A nanobody against the C-terminal domain of a YqcG toxin

The surface covered by this nanobody was made mostly of loops, with small contributions from a helix and a strand. It belonged to a bacterial protein annotated as containing a toxin YqcG C-terminal domain. Every structure and outcome described here was predicted by a model, and none was measured in an experiment.

Target sequence: MECPTNGVAPTTKPKPYSNPRNRPKYAEGQVEKVWENAKQADGKVYDPNTGAELTWDPTKPRTRQWDMGHKPGKKYADLHKDYMDGKITKEEFLREYRDPNKYWPEDWLENQSHKWE

Starting nanobody: QLQLVESGGGLVQPGGSLRLSCEASGFTSGPYSMGWYRQAPGKQRELVASIEPGGDTNYADSVKGRFTISRDNAKNTVYLQMNSLRPEDTAIYYCAKFVFYDTSIGGGFYLYWGKGTPVTVSS

Computed backbone of the complex, before any changes:
Amino acid sequence: MECPTNGVAPTTKPKPYSNPRNRPKYAEGQVEKVWENAKQADGKVYDPNTGAELTWDPTKPRTRQWDMGHKPGKKYADLHKDYMDGKITKEEFLREYRDPNKYWPEDWLENQSHKWE
Amino acid sequence: QLQLVESGGGLVQPGGSLRLSCEASGFTSGPYSMGWYRQAPGKQRELVASIEPGGDTNYADSVKGRFTISRDNAKNTVYLQMNSLRPEDTAIYYCAKFVFYDTSIGGGFYLYWGKGTPVTVSS
């Protein structure tokens, strides 16, 4: 077994994205790919939980139109924990976060906590 | 092989009731949402009600308080109890099931439809 390190806690500089509220930006084209991947044979996109049809006007902000929902087993909290625990590098963390195949569109209203209602 | 078979449609007077049933067969196991959609002549298909794997239900505003969706997992069946029917409820009613073909690399969900069961509300 390697000798214990000098007992130094992590450096005084926190890892990038250590605050779980400070998420990376999506890759260019990632959002569009998620939407395109979700189209059913009828050309429409549906919320995978409720079945409500989702619509998207790309000339307006995506927020309040639909959310980038994580597929089962691909949640941000788990990815972030793996990164903070040193199980994956920053580059691996960003690659997973920016992978369109980890997401599907969801109804924005169902994904919001209604904290400010 | 994958089948959704609706039954229980028919002709009913305004104010009457019908209970639709939809039996699913051939689908892989898993907790999936199921729902009912309807399509009146000349209109787009619309969500009427759905039930999520955990039991949460969702309803179109036009049917809240009159329609109730329920599920019997032992029979792989979802029901739509339709009370206080109105002429505007006349449509073909379709059962739907959400099936997730997931893995880490390209999965997603696919929405499967039944053949539909007609409901006519007329005096």
């Amino acid at each position: 077994m390697e000798c214990p390190t000098n007992g130094v806690a992590p450096t005084t500089k926190p890892k990038p994205y250590s605050n779980p509220r400070n998420r990376p930006k999506y890759a260019e084209g990632q959002v569009e790919k998620v939407w395109e991947n979700a189209k059913q044979a009828d050309g429409k996109v549906y919320d995978p939980n409720t079945g409500a049809e989702l619509t998207w006007d790309p000339t307006k902000p995506r927020t309040r139109q639909w959310d980038m929902g994580h597929k089962p087993g691909k949640k941000y909290a788990d990815l972030h924990k793996d990164y903070m625990d040193g199980k994956i590098t920053k580059e691996e963390f960003l690659r997973e976060y920016r992978d369109p195949n980890k997401y599907w569109p969801e109804d924005w209203l169902e994904n919001q906590s209604h904290k400010w209602e | 092989q994958l089948q959704l078979v609706e039954s229980g449609g028919g002709l009913v007077q305004p104010g009457g009731s019908l209970r639709l049933s939809c039996e699913a067969s051939g689908f892989t196991s898993g907790p999936y949402s199921m729902g009912w959609y309807r399509q009146a002549p000349g209109k787009q298909r619309e969500l009427v009600a759905s039930i999520e794997p955990g039991g949460d239900t969702n309803y179109a505003d036009s049917v809240k308080g009159r329609f109730t969706i329920s599920r019997d997992n032992a029979k792989n069946t979802v029901y739509l109890q339709m009370n206080s029917l109105r002429p505007e409820d006349t449509a073909i009613y379709y059962c739907a099931k959400f099936v997730f073909y997931d893995t880490s690399i390209g999965g997603g969900f696919y929405l499967y439809w039944g053949k539909g069961t007609p409901v006519t509300v007329s005096s």

Residues are numbered sequentially along each chain, without an antibody numbering scheme. At the start, the nanobody's framework and all three complementarity-determining regions (CDRs) met the target loop running from Tyr46 to Ala52, while CDR3 also reached target Gln40, Lys71, Asn101 and Trp104. Each variant was made from, and compared with, the best design so far, called the incumbent.

Trial 1. G107F+Y110K, both in CDR3, left the modelled interface about as strong as before. Phe107 kept the glycine's backbone hydrogen bond to target Lys71 and added contact with Lys71, Pro72 and Trp104, while residue 110 only grazed target Gln40 in either form. The extra contact brought no net gain, and the starting design remained the incumbent.

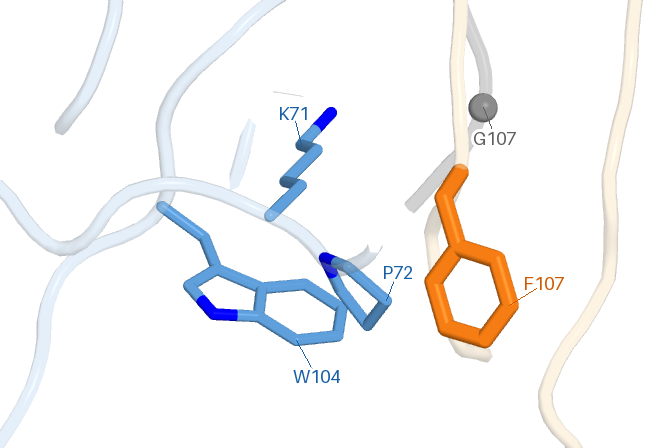
G107F beside target Lys71, Pro72 and Trp104, with the old side chain gray, the new one orange and target residues blue. These views use one predicted model apiece and draw its polar contacts as dashes; a bond that most other predictions lack is treated as absent in the text.

Trial 2. Introduced into CDR1, S33G was a large setback for predicted binding. Ser33 had formed a hydrogen bond to the backbone of target Asn49, and the variant could not be placed with confidence. Glycine lacks the hydroxyl and loosens the chain, and either effect may have mattered.

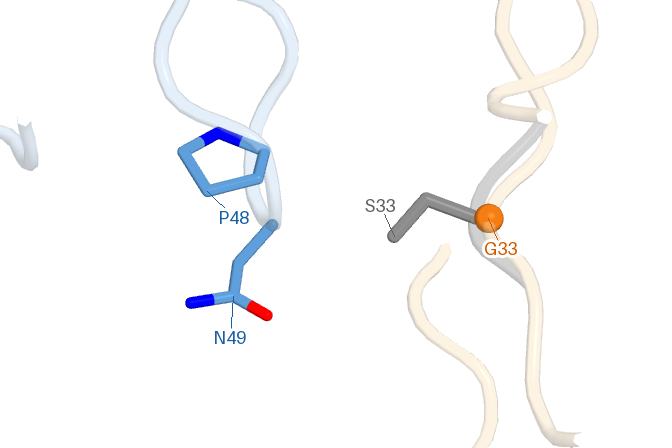
S33G laid onto the incumbent's pose, near target Pro48 and Asn49.

Trial 3. F98M pushed predicted binding sharply downward. In CDR3, Phe98 had rested against target Pro48 and Gly51, whereas methionine gave no reliable complex. In this design, a flexible chain apparently could not stand in for the rigid ring.

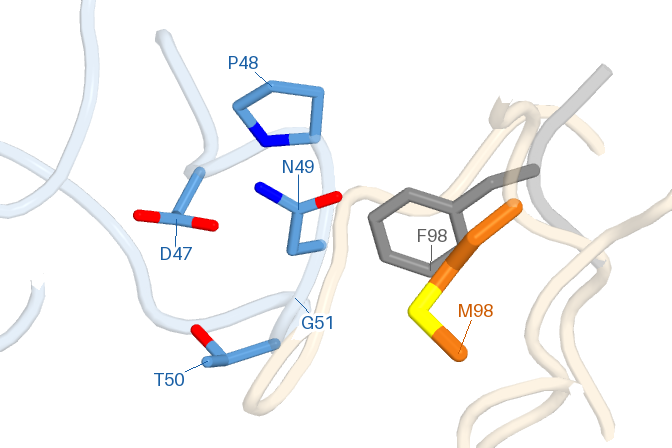
F98M overlaid on the incumbent, with target Asp47 through Gly51.

Trial 4. According to the model, F109L greatly weakened the interface. Phe109 of CDR3 had lain against target Tyr46, Pro48 and Trp104, its backbone hydrogen-bonded to Gln40. The variant had no dependable pose, suggesting that a smaller, branched side chain could not replace a flat face among these rings.

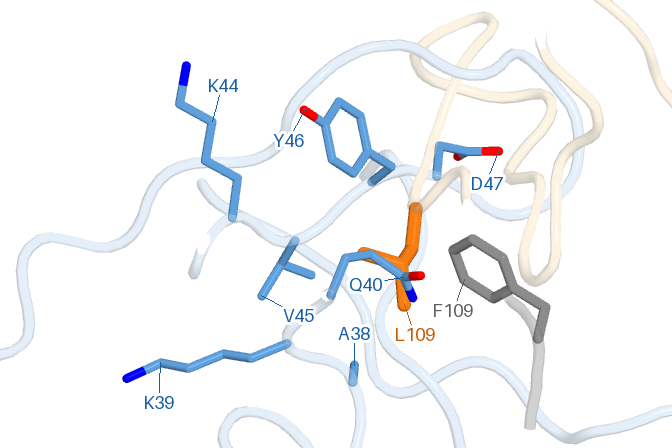
F109L in the incumbent's pose, near target Gln40, Val45 and Tyr46.

Trial 5. Placed in CDR3, D102I was a severe setback for computed binding. Asp102 had made no persistent contact with the target, so the contacts do not explain why the variant's position became uncertain. The aspartate may have helped to shape its own loop.

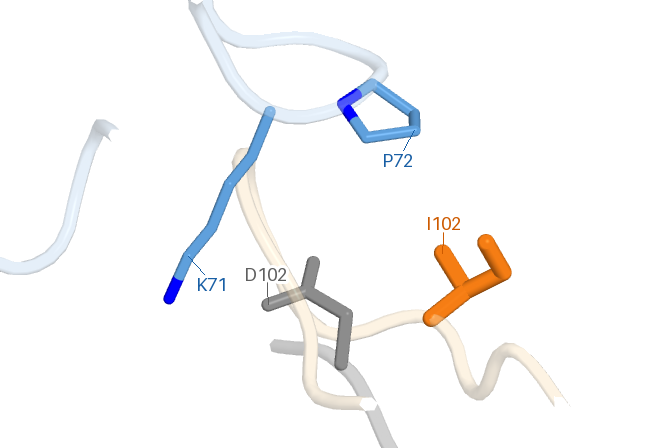
D102I overlaid on the incumbent, with target Lys71 and Pro72.

Trial 6. E52S drove expected binding far lower. Glu52 of CDR2 had leaned on target Asn49, and with serine no convincing complex emerged. The shorter side chain perhaps could not reach the target loop.

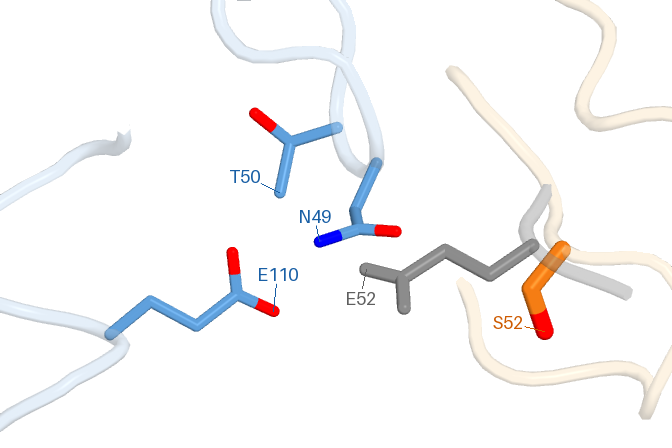
E52S laid onto the incumbent's pose, near target Asn49, Thr50 and Glu110.

Trial 7. The model indicated that F98Y weakened the interface. Tyr98 retained the contacts with target Pro48 and Gly51 and even added a hydrogen bond to the Gly51 backbone. That bond may not have repaid the cost of stripping water from the hydroxyl.

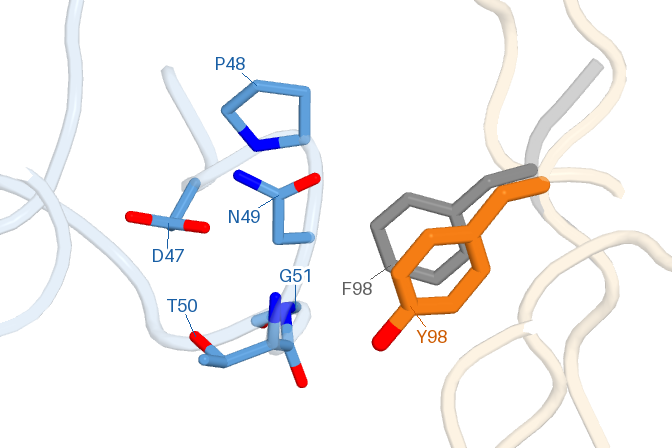
F98Y beside target Asp47 through Gly51.

Trial 8. Introduced into CDR3, G107S was a major setback for predicted binding. Gly107 had bonded through its backbone to target Lys71, but the serine variant could not be reliably positioned. Simple crowding is an unlikely cause, since the larger phenylalanine had been tolerated alongside Y110K, and the contacts offer no other.

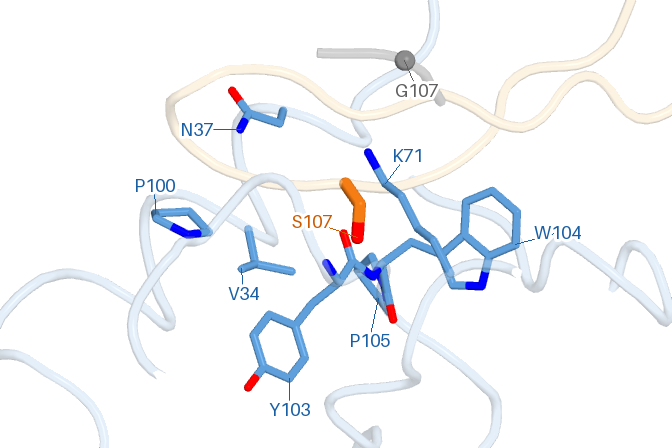
G107S overlaid on the incumbent, near target Lys71, Pro100, Tyr103 and Trp104.

Trial 9. F109Y sent computed binding steeply downward and left no trustworthy pose. Tyrosine kept the ring that had met target Tyr46, Pro48 and Trp104, so aromatic character alone was insufficient. The site probably lacked room or a polar partner for the hydroxyl.

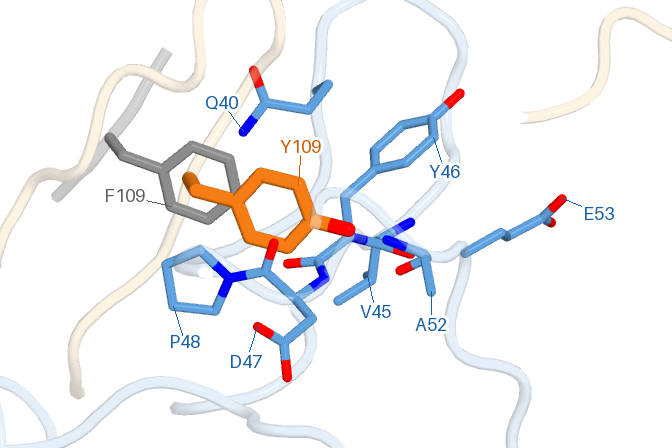
F109Y in the incumbent's pose, near target Gln40, Tyr46, Pro48 and Glu53.

Trial 10. In the model, F109M weakened the interface severely, again without a credible pose. Methionine is nonpolar but offers no flat face to the target's rings. Together with leucine and tyrosine, it suggested that this site selected for the particular shape of phenylalanine.

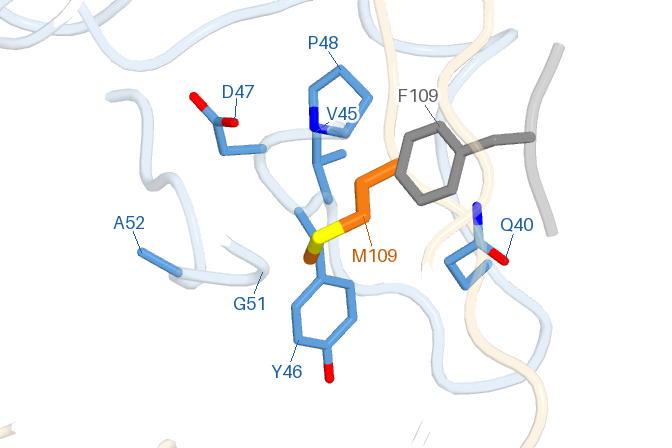
F109M overlaid on the incumbent, near target Gln40, Tyr46 and Pro48.

Trial 11. Placed in CDR2, N58T was an essentially neutral change for predicted binding and was not retained. Threonine touched target Thr50 as asparagine had, so one small polar residue seemed to serve as well as the other.

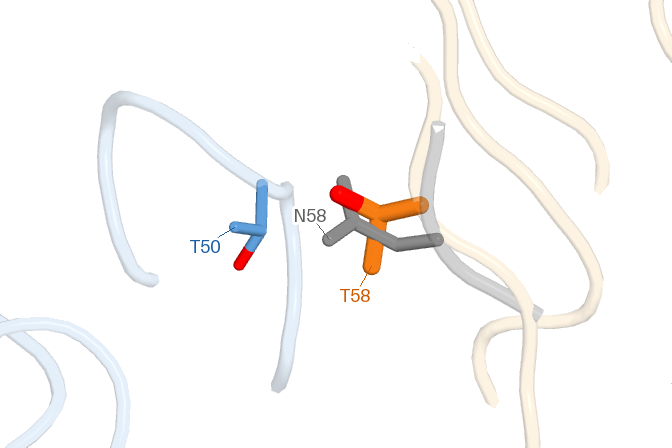
N58T beside target Thr50.

Trial 12. S50Q+F109L pushed expected binding far down. Binder Ser50, in CDR2, had hydrogen-bonded to the backbone of target Thr50, and Phe109 had sat among the target's rings. The variant had no settled pose, but F109L alone had done the same, so the glutamine's effect could not be separated.

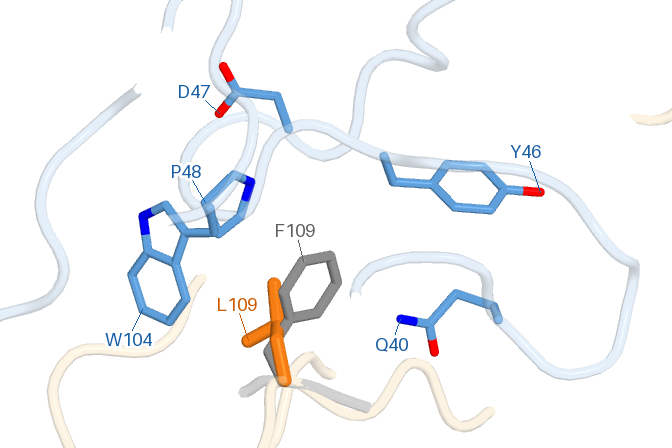
F109L laid onto the incumbent's pose, near target Gln40, Tyr46, Pro48 and Trp104.

Trial 13. The model indicated that N58Y greatly weakened the interface. Where Asn58 had rested against target Thr50, tyrosine yielded no assured placement. Its long, bulky side chain may have exceeded a space that accepted threonine.

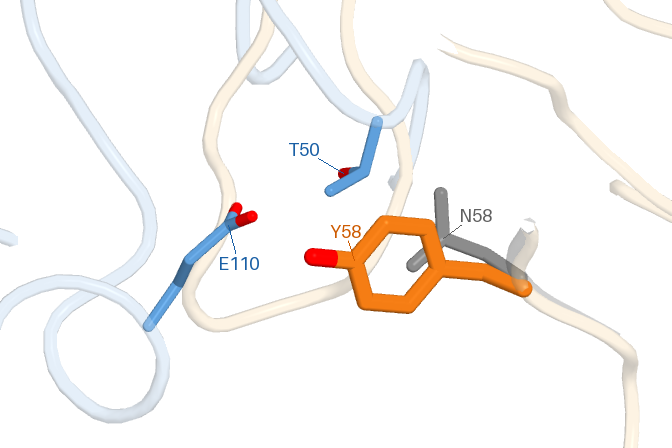
N58Y overlaid on the incumbent, with target Thr50 and Glu110.

Trial 14. Introduced into CDR3, I105G+Y110K was an improvement for predicted binding, and the variant became the incumbent. Ile105 had made a backbone hydrogen bond to target Asn101, which Gly105 merely brushed, and residue 110 stayed at the fringe of target Gln40. Elsewhere, binder Phe98 exchanged target Pro48 for Tyr46, binder Phe109 gained packing against Gln40, and framework Trp113 reached Tyr46. Glycine may have let CDR3 settle differently, but neither mutation was tried alone, so the credit belongs to the pair.

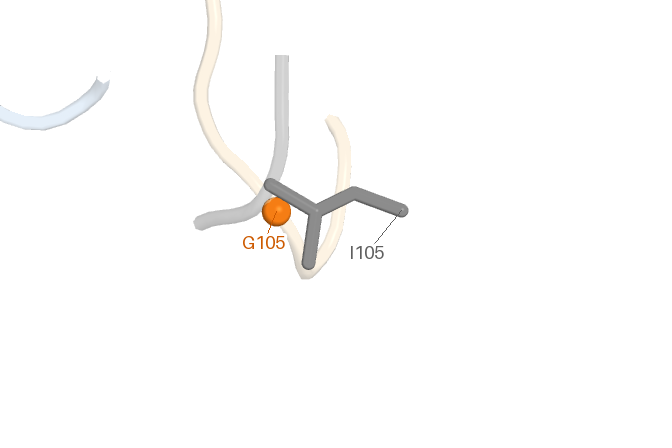
I105G, with no target residue close enough to be drawn.

Trial 15. S50D moved computed binding sharply downward from the new incumbent. Binder Ser50 had hydrogen-bonded to the backbone of target Thr50, and aspartate gave no reliable complex. A carboxylate cannot donate a hydrogen bond as a hydroxyl can, and its charge is costly to bury, which may account for the loss.

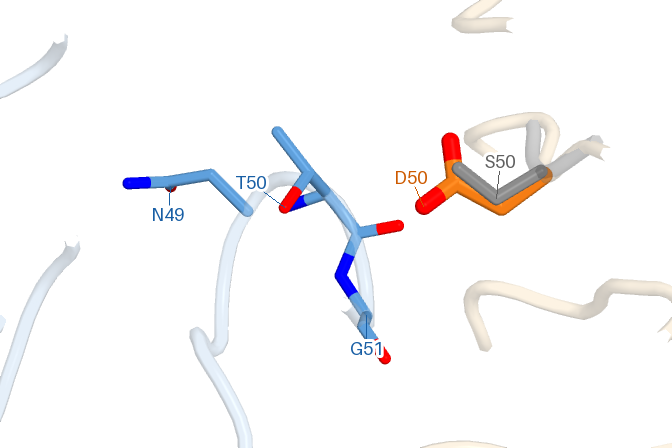
S50D in the incumbent's pose, near target Asn49, Thr50 and Gly51.

Trial 16. According to the model, N58H strengthened the interface, and it was carried forward. His58 kept the contact with target Thr50, added a hydrogen bond to the Asn49 backbone and reached Trp116. Its compact polar ring plausibly offered more reach than asparagine or threonine without the bulk of tyrosine, although threonine and tyrosine had been tried only in the starting design.

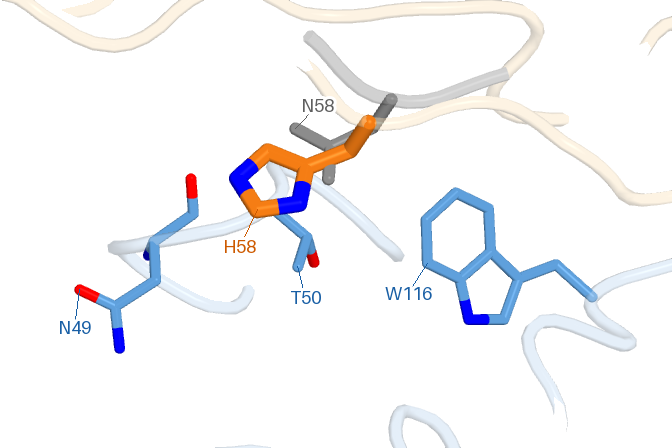
N58H beside target Asn49, Thr50 and Trp116.

Trial 17. F98M, now made alongside Gly105, Lys110 and His58, pushed predicted binding upward and was kept. Phe98 had been touching target Tyr46 and Gly51, whereas Met98 lay against Pro48, restoring a contact lost in trial 14. The same mutation had been very damaging in trial 3, so the intervening changes may have reshaped this site to suit a flexible side chain.

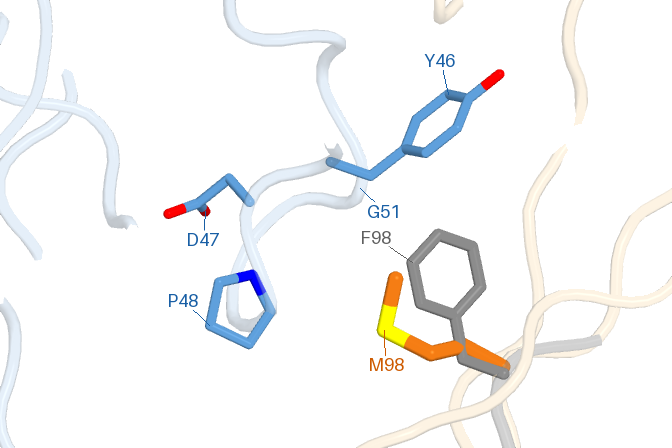
F98M beside target Tyr46, Asp47, Pro48 and Gly51.

The best design overall carried N58H+F98M+I105G+Y110K. Its predicted binding was far better than that of the start, and its interface was modelled with confidence. In this complex, Gly105 made the backbone hydrogen bond to target Asn101, while the contacts of binder His58 with Trp116 and binder Ser33 with Asn49 were not evident.

Final nanobody: QLQLVESGGGLVQPGGSLRLSCEASGFTSGPYSMGWYRQAPGKQRELVASIEPGGDTHYADSVKGRFTISRDNAKNTVYLQMNSLRPEDTAIYYCAKMVFYDTSGGGGFKLYWGKGTPVTVSS

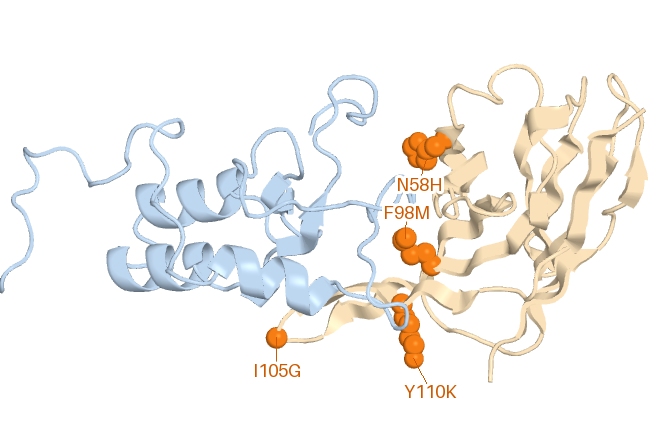
The whole final complex, with the target pale blue, the binder pale orange and side chains that differ from the start as orange spheres.

For this target, the predictions favored a binder that covered target Tyr46, Pro48 and Trp104 with nonpolar side chains. Binder Phe109 was central, and leucine, methionine and tyrosine were all poor substitutes. Phe100, Leu111 and Trp113 shared that surface but were never varied. Binder position 98 depended on its surroundings, preferring phenylalanine to tyrosine or methionine at the start, and methionine once His58 and the Gly105 and Lys110 pair were present.

The predictions also favored uncharged polar groups facing the target backbone from Asn49 to Gly51, supplied by binder His58, Ser50 and Tyr37, while the CDR3 backbone bonded to target Gln40, Lys71 and Asn101. On the binder, they argued against aspartate at 50, tyrosine at 58 and serine at 107, against shortening Ser33 or Glu52, and against isoleucine in place of Asp102, even though that residue had no lasting contact with the target.